# Side-chain replacements in an antibody Fv against a luciferase domain-containing protein

The target was a luciferase domain-containing protein from Bacillales.

Target sequence: MKQSKRDFLMEQLLLWPGVTVQPHRFGGDEFVLDGKEIGHLHGDHLVDLMLTKPVRDRVVEAGLASPHHIYPDSGWVSVYLKTTEDVKQAIELLRMNYERIEKSRKA

Starting Fv, numbered sequentially along each chain: VH: QVQLQQWGAGLLKPSETLSLTCAVYGGSLSDGYWSWIRQPPGKGLEWIGEIVHSGSTNYNPSLKSRVTMSVDTSKNQFSLKVSSVTAADTAVYFCARRTQELGGMDVWGKGTTVTVSS VL: QSVLTQPPSASGTPGQRVSISCSGSSSRFRARLVWWYQQLPGTAPKLLIFFGNNRPSGVPDRFSGSKSGTSASLAISGLRSEDEADYYCAALDTRLSPRVFGTGTKVTVL

Predicted complex (target, then binder):
């Protein structure tokens, strides 16, 4: 496959019902569902997303993501995209936020 | 502590529609992802899909054409329908709760045996 | 169904360590988020491990999960007769993220 890591990640998330992409305020691509941010991608190398603090702590402790480079004590986590496996890990974490937004929808 | 009670018709003829309901006690439908899983006799687990209280669903692609899930928020219940059943749909059917915090199904119903006659 | 492959059986004597592998047949199932379920005979499954190696309250620490880049494993140390059960891994399919269960492993205590 000749896709960049960015293009592969974009392709996968845009398959999810209701997901759109917009420019992120600090550069890069922001994934959105129902006007709420799922997470954002910087170039081809870094995904940032906000998890609830308890989930963030478990994810960081398990080595599934890094603390955010600016807000290390927050719910923000960073996934550095060095390999195709890192991209899949980022997609799994982004899916958790998609599901959280989806569950919060009005009945 | 959340508990699930499930019920539905256990004996069906081919081509009929399977219909199962699961009631949620000790919690609200708004607090989870509500799943159906089945297990044919002597076989493994197969995830059928899940629904959230707003009605959004995520179905197993291999079953999607025959599966419909729904919620009844006033009764705190969720339901599964599987159309056009055959003997291959004979299984124990479980409802389950999945939460964001665990990502997995941490509360399960006791199961409902569904037999499709030949 | 999408395939997470487990050995069909594993066995050990009381006190031994038993390990169960879980692997996907394609890169779409090399997910790092793995769950494990225990199903005692005649009962519903019980969540045993979440997010690779976290245990819900009440699950003893002799149950542990691990992963390599291509697979995950469940280990049962200090094997006891009550551990005789079927064990299933679960993971996400990356594309539309349906949940996928592994093929299941029957653990027998000899």
């Amino acid at each position: 496959m000749k896709q960049s890591k960015r293009d592969f990640l974009m392709e996968q998330l845009l398959l999810w019902p209701g997901v759109t992409v917009q420019p992120h305020r600090f550069g890069g691509d922001e994934f959105v569902l129902d006007g709420k941010e799922i997470g954002h991608l910087h170039g081809d190398h870094l995904v940032d997303l906000m998890l609830t603090k308890p989930v963030r702590d478990r994810v960081v402790e398990a080595g599934l993501a890094s603390p955010h480079h600016i807000y290390p004590d927050s719910g923000w986590v960073s996934v550095y995209l060095k390999t195709t496996e890192d991209v899949k890990q980022a997609i799994e974490l982004l899916r958790m936020n998609y599901e959280r937004i989806e569950k919060s929808r009005k009945a | 502590q959340v508990q699930l009670q499930q019920w539905g018709a256990g004996l069906l003829k081919p081509s009929e529609t399977l219909s199962l309901t699961c009631a949620v006690y000790g919690g609200s439908l708004s607090d989870g992802y509500w799943s159906w899983i089945r297990q044919p006799p002597g076989k493994g687990l197969e995830w059928i899909g899940e629904i959230v209280h707003s009605g959004s669903t995520n179905y197993n692609p291999s079953l999607k054409s025959r599966v419909t899930m729904s919620v009844d928020t006033s009764k705190n219940q969720f339901s599964l329908k599987v159309s056009s059943v055959t003997a291959a749909d004979t299984a124990v059917y479980f409802c389950a709760r999945r939460t964001q915090e665990l990502g997995g199904m941490d509360v399960w119903g006791k199961g409902t045996t569904v037999t499709v006659s030949s | 169904q999408s395939v997470l492959t487990q050995p069909p059986s594993a066995s050990g004597t009381p006190g031994q360590r038993v390990s169960i592998s879980c692997s996907g047949s394609s890169s779409r199932f090399r997910a790092r988020l793995v769950w494990w379920y225990q199903q005692l005979p005649g009962t519903a499954p019980k969540l045993l491990i979440f997010f690779g190696n976290n245990r819900p309250s009440g699950v003893p620490d002799r149950f542990s999960g691990s992963k390599s880049g291509t697979s995950a494993s469940l280990a049962i140390s200090g094997l006891r007769s009550e551990d005789e059960a079927d064990y299933y891994c679960a993971a996400l399919d990356t594309r539309l993220s349906p949940r996928v269960f592994g093929t299941g492993t029957k653990v027998t205590v000899l």

Nothing was measured in a laboratory: every structure and outcome was a computational prediction.

## Heavy-chain Ser30→Asp

The heavy-chain Ser30→Asp mutant ranked about level with the starting design, which remained the parent. Either side chain at this CDR-H1 position only grazed target Lys103, so the added carboxylate formed no salt bridge.

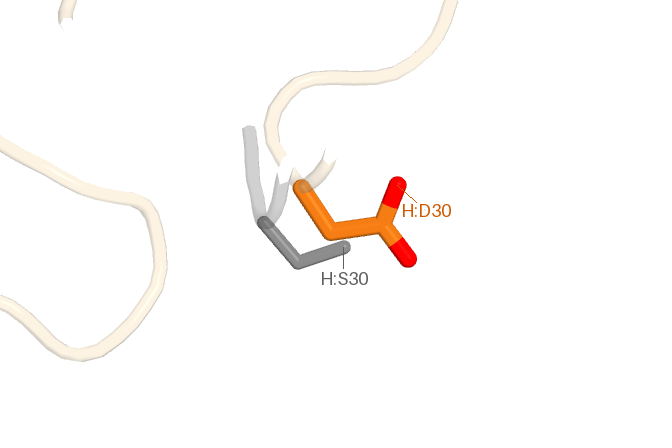
Heavy-chain Ser30→Asp, with the old side chain gray and the new one orange; target residues, blue in other close-ups, are too distant to appear. In every panel, a dashed line is a polar contact in that particular model; only those that persist from model to model count as bonds in the text.

## Heavy-chain Gln100→Lys / light-chain Arg32→Tyr

Heavy-chain Gln100→Lys / light-chain Arg32→Tyr was computed to be strongly unfavorable. In the parent, the CDR-H3 glutamine hydrogen-bonded to the backbone of target Met96, while the CDR-L1 arginine lay against target Glu85 and Gln89. The mutant could not be placed reliably, and neither replacement could be blamed individually.

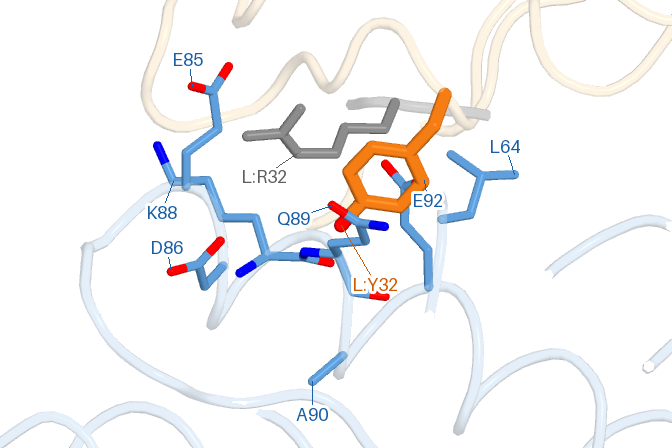
Light-chain Arg32→Tyr, overlaid on the parent's pose near target Glu85, Gln89 and Glu92.

## Light-chain Leu33→Tyr

With light-chain Leu33→Tyr, the Fv ranked far worse than the parent. This CDR-L1 leucine had rested against target Leu64 and Glu92, its backbone hydrogen-bonded to the latter. The mutant had no dependable pose; a rigid phenol may have been too large for the site.

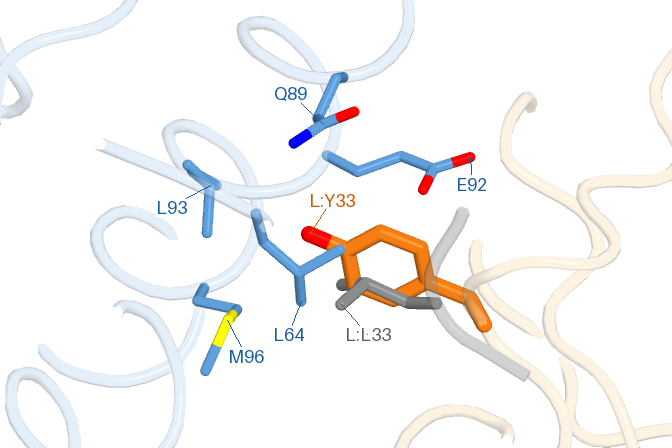
Light-chain Leu33→Tyr among target Leu64, Glu92, Leu93 and Met96.

## Heavy-chain Val52→Met / Ser56→Thr

Heavy-chain Val52→Met / Ser56→Thr greatly outperformed the parent in silico and became the new parent. Both CDR-H2 positions kept their partners: residue 52 lay against target Glu102 and Lys103, and residue 56 touched target Glu102 and hydrogen-bonded to target Arg105. Nearby, heavy-chain Asn58 gained a hydrogen bond to target Glu102. The longer methionine and threonine's extra methyl may have fitted the aliphatic stems of these charged residues more closely, although their contributions were not separated.

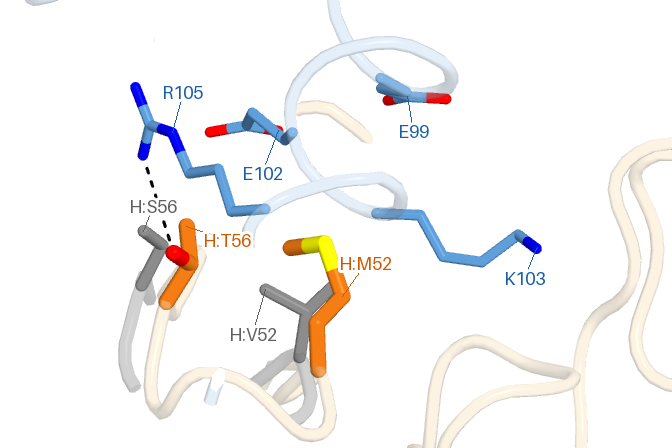
Heavy-chain Val52→Met / Ser56→Thr beside target Glu102, Lys103 and Arg105.

## Light-chain Leu33→Trp

The light-chain Leu33→Trp mutant underperformed severely in silico. In the new parent, the leucine nestled among target Leu64, Glu92, Leu93 and Met96, a largely hydrophobic patch. Tryptophan, like tyrosine, left the complex without a reliable arrangement, again suggesting limited room.

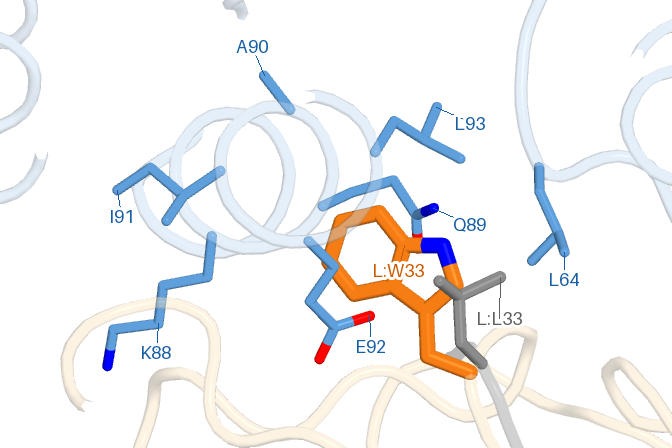
Light-chain Leu33→Trp, overlaid on the parent's pose near target Leu64, Glu92 and Leu93.

## Heavy-chain Thr56→Lys / light-chain Arg28→Gln

Heavy-chain Thr56→Lys / light-chain Arg28→Gln ranked far worse. The lysine exchanged threonine's hydrogen bond to target Arg105 for a salt bridge with target Asp34, while the CDR-L1 replacement gave up a glancing contact with target Lys88. The Fv shifted, and heavy-chain His53, Ser54 and Asn58 lost contacts. The new ion pair apparently could not compensate for the disturbance of CDR-H2.

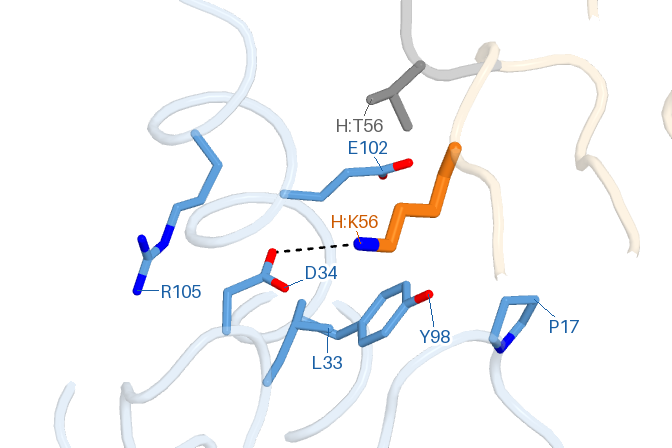
Heavy-chain Thr56→Lys with target Asp34, Glu102 and Arg105.

## Heavy-chain Gly32→Trp

Heavy-chain Gly32→Trp was computed to be highly unfavorable. The CDR-H1 glycine had merely brushed target Lys103, yet the mutant yielded no trustworthy pose. So slight a contact did not explain the loss; crowding or altered loop geometry might have.

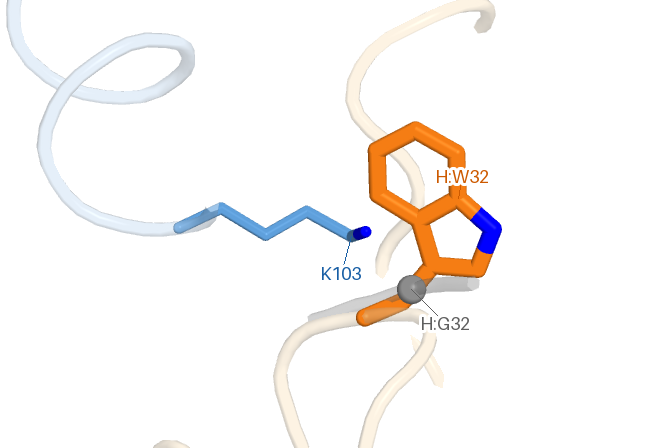
Heavy-chain Gly32→Trp near target Lys103.

## Light-chain Pro98→Asp

Light-chain Pro98→Asp underperformed the parent in silico. The CDR-L3 proline had skimmed target Arg95 and Glu99, whereas aspartate found no lasting partner. Light-chain Leu92 and Ser97 gained contacts with target Arg95, but heavy-chain His53 and Thr56 lost hydrogen bonds. Removing proline's constraint may have changed how the Fv sat.

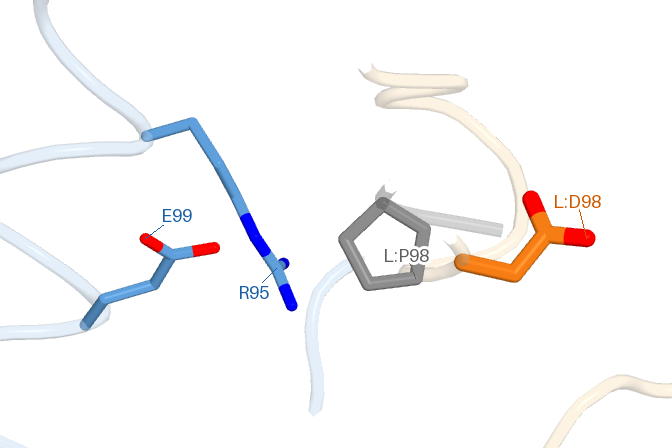
Light-chain Pro98→Asp near target Arg95 and Glu99.

## Light-chain Leu33→Phe

The mutant carrying light-chain Leu33→Phe ranked far worse. Phenylalanine still met target Leu64, Glu92 and Leu93 and reached Gln89, but lost the Met96 contact and the backbone hydrogen bond to Glu92. Despite some gains elsewhere, CDR-H2 lost hydrogen bonds to target Lys103 and Arg105. Hydrophobicity alone thus seemed insufficient without leucine's compact, branched shape.

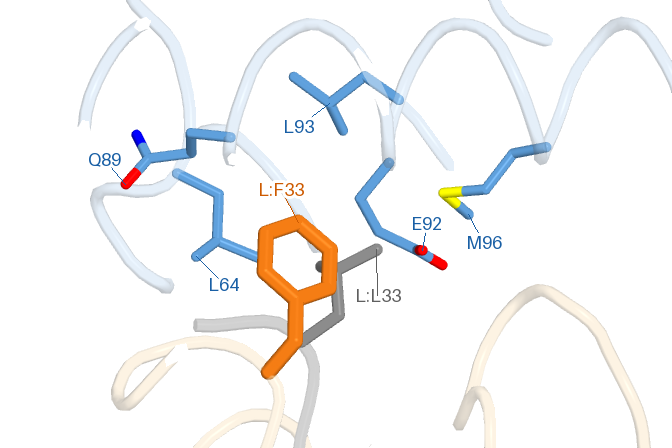
Light-chain Leu33→Phe among target Leu64, Gln89, Glu92, Leu93 and Met96.

## Heavy-chain Ser54→Glu / light-chain Arg99→Tyr

Heavy-chain Ser54→Glu / light-chain Arg99→Tyr underperformed by a wide margin in silico. The CDR-H2 serine had touched target Arg105, and the CDR-L3 arginine had formed a salt bridge with target Glu99. No well-defined complex emerged. Losing that bridge was a plausible cause, though the added glutamate could also have contributed.

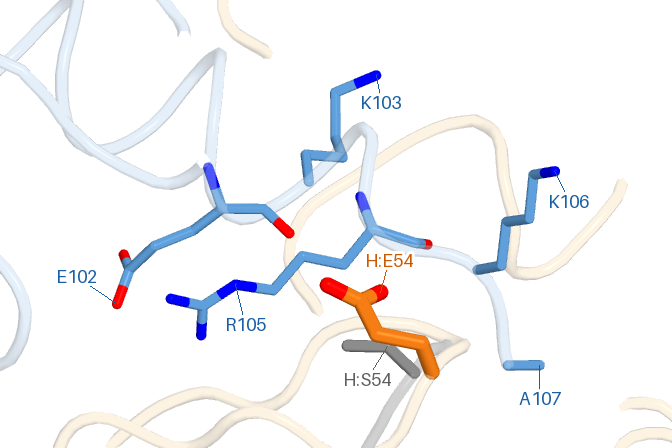
Heavy-chain Ser54→Glu, overlaid on the parent's pose near target Glu102, Lys103 and Arg105.

## Heavy-chain His53→Met / light-chain Leu33→Arg

Heavy-chain His53→Met / light-chain Leu33→Arg was computed to be unfavorable. The CDR-H2 histidine had hydrogen-bonded to the backbone of target Lys103 and Arg105; methionine made no persistent contact. The Fv adopted a different pose, with the arginine away from the hydrophobic patch, hydrogen-bonded to target Gln3 and ion-paired with target Glu11.

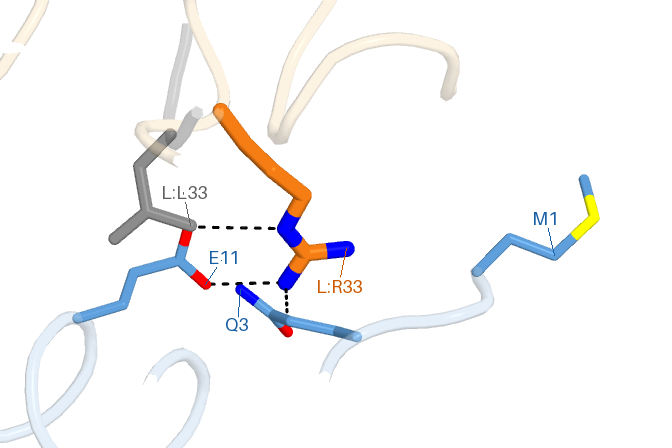
Light-chain Leu33→Arg near target Met1, Gln3 and Glu11, with the parent overlaid on the mutant's pose.

## Heavy-chain Gly32→Asp / Arg98→Ser

Together, heavy-chain Gly32→Asp / Arg98→Ser ranked far worse. Serine could not reproduce the CDR-H3 arginine's salt bridge with target Glu99, and aspartate added bulk and charge where glycine had grazed target Lys103. Either change might have accounted for the mutant's uncertain placement.

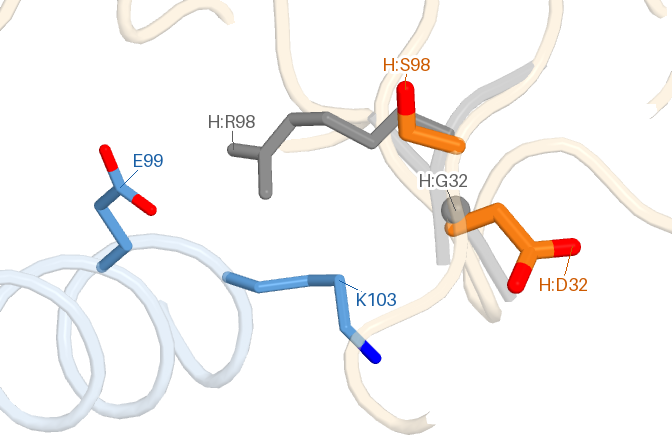
Heavy-chain Gly32→Asp / Arg98→Ser, overlaid on the parent's pose near target Glu99 and Lys103.

## Heavy-chain Ser30→Thr / Asn58→Asp

The heavy-chain Ser30→Thr / Asn58→Asp mutant was computed to be strongly unfavorable. Threonine stayed at the fringe of target Lys103. In CDR-H2, asparagine had hydrogen-bonded to target Arg95 and Glu102, but aspartate held only Arg95, through a salt bridge, and the loop lost contacts with target Arg105. An amide, able both to donate and to accept hydrogen bonds, probably suited these opposite charges better.

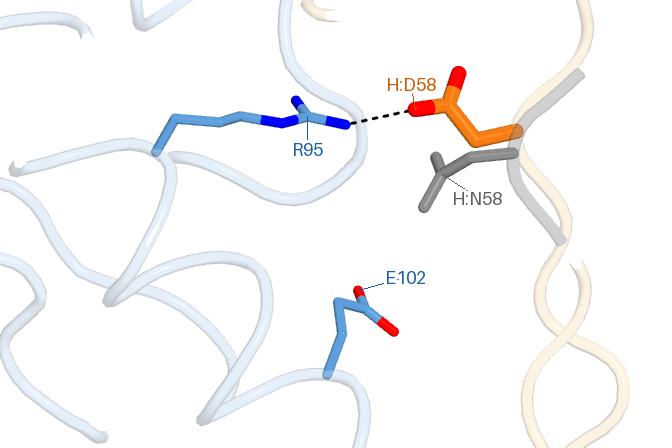
Heavy-chain Asn58→Asp with target Arg95 and Glu102.

## Heavy-chain Arg98→Asn

Heavy-chain Arg98→Asn greatly underperformed the parent in silico. The short, neutral amide could not form arginine's salt bridge with target Glu99, and no reliable pose was found. Made alone, this replacement pointed directly to the arginine's importance.

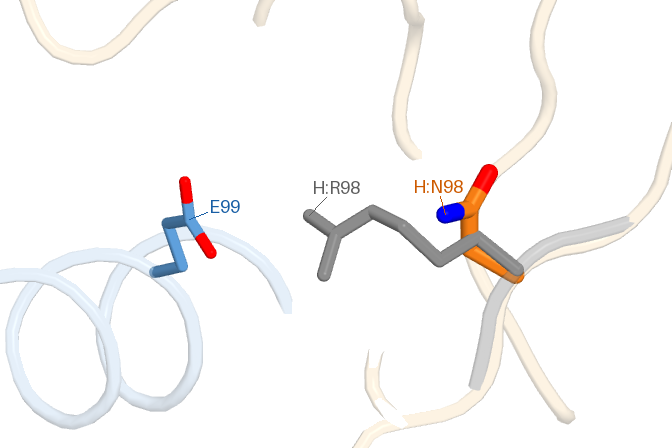
Heavy-chain Arg98→Asn, overlaid on the parent's pose near target Glu99.

## Heavy-chain Met52→Leu / Ser54→Thr

With heavy-chain Met52→Leu / Ser54→Thr, the Fv ranked worse. Leucine still lay against target Glu102 and Lys103, and threonine against target Arg105. Nearby contacts were reshuffled: heavy-chain Tyr33 gained a hydrogen bond to target Glu102 but lost its hold on target Arg100 and Lys103. Branching at either position may have altered the local fit.

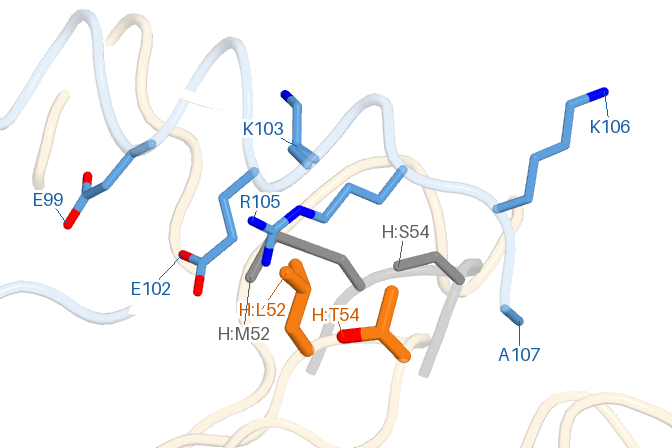
Heavy-chain Met52→Leu / Ser54→Thr beside target Glu102, Lys103 and Arg105.

## Light-chain Arg30→Ser

Light-chain Arg30→Ser was computed to be favorable and was carried forward. The CDR-L1 arginine had formed a salt bridge with target Glu85. Serine instead settled against target Lys88 and Gln89 and hydrogen-bonded to target Glu92 through both backbone and hydroxyl, while light-chain Arg32 took up contact with target Glu85. Some contacts were lost elsewhere, but the smaller residue plausibly let the loop approach the helix more closely.

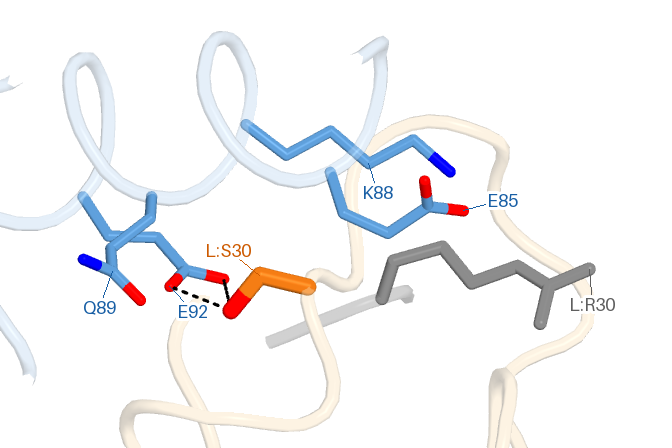
Light-chain Arg30→Ser with target Glu85, Lys88, Gln89 and Glu92.

## Heavy-chain Val52→Met / Ser56→Thr / light-chain Arg30→Ser

The best design overall combined these three replacements. It ranked far better than the starting Fv, and its interface was predicted with confidence.

Final sequence: VH: QVQLQQWGAGLLKPSETLSLTCAVYGGSLSDGYWSWIRQPPGKGLEWIGEIMHSGTTNYNPSLKSRVTMSVDTSKNQFSLKVSSVTAADTAVYFCARRTQELGGMDVWGKGTTVTVSS VL: QSVLTQPPSASGTPGQRVSISCSGSSSRFSARLVWWYQQLPGTAPKLLIFFGNNRPSGVPDRFSGSKSGTSASLAISGLRSEDEADYYCAALDTRLSPRVFGTGTKVTVL

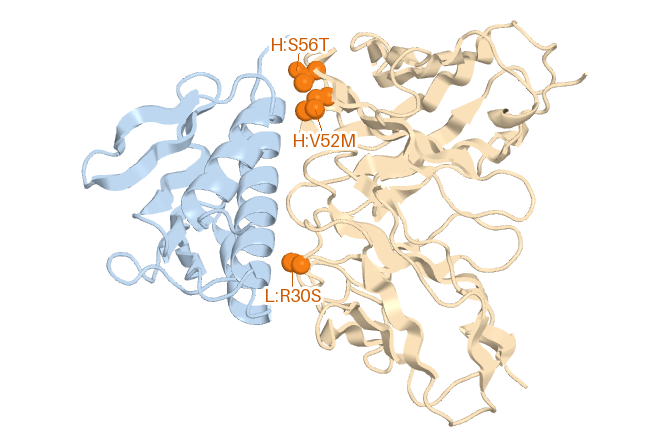
The final complex, with the target pale blue, the Fv pale orange and the replaced side chains as orange spheres.

## What the predictions favored

The predictions favored a binder lying along the target's largely helical stretch from Glu85 to Arg105. At its center, target Glu99 called for long cationic partners, heavy-chain Arg98 and probably light-chain Arg99, with heavy-chain Tyr33 alongside.

Around target Glu102, Lys103 and Arg105, the preferred heavy-chain combination was flexible Met52, small hydroxyl-bearing Ser54 and Thr56, and the neutral amide of Asn58. Around target Glu92, it was a small hydrogen-bond donor at light-chain position 30 and a compact aliphatic residue, leucine, at light-chain position 33.

The predictions argued against aromatic rings at light-chain position 33, bulk at heavy-chain Gly32, aspartate in place of light-chain Pro98, and removal of the charges facing target Glu99. A new salt bridge was no guarantee of improvement: mutants whose replacements formed one at the expense of existing contacts ranked worse.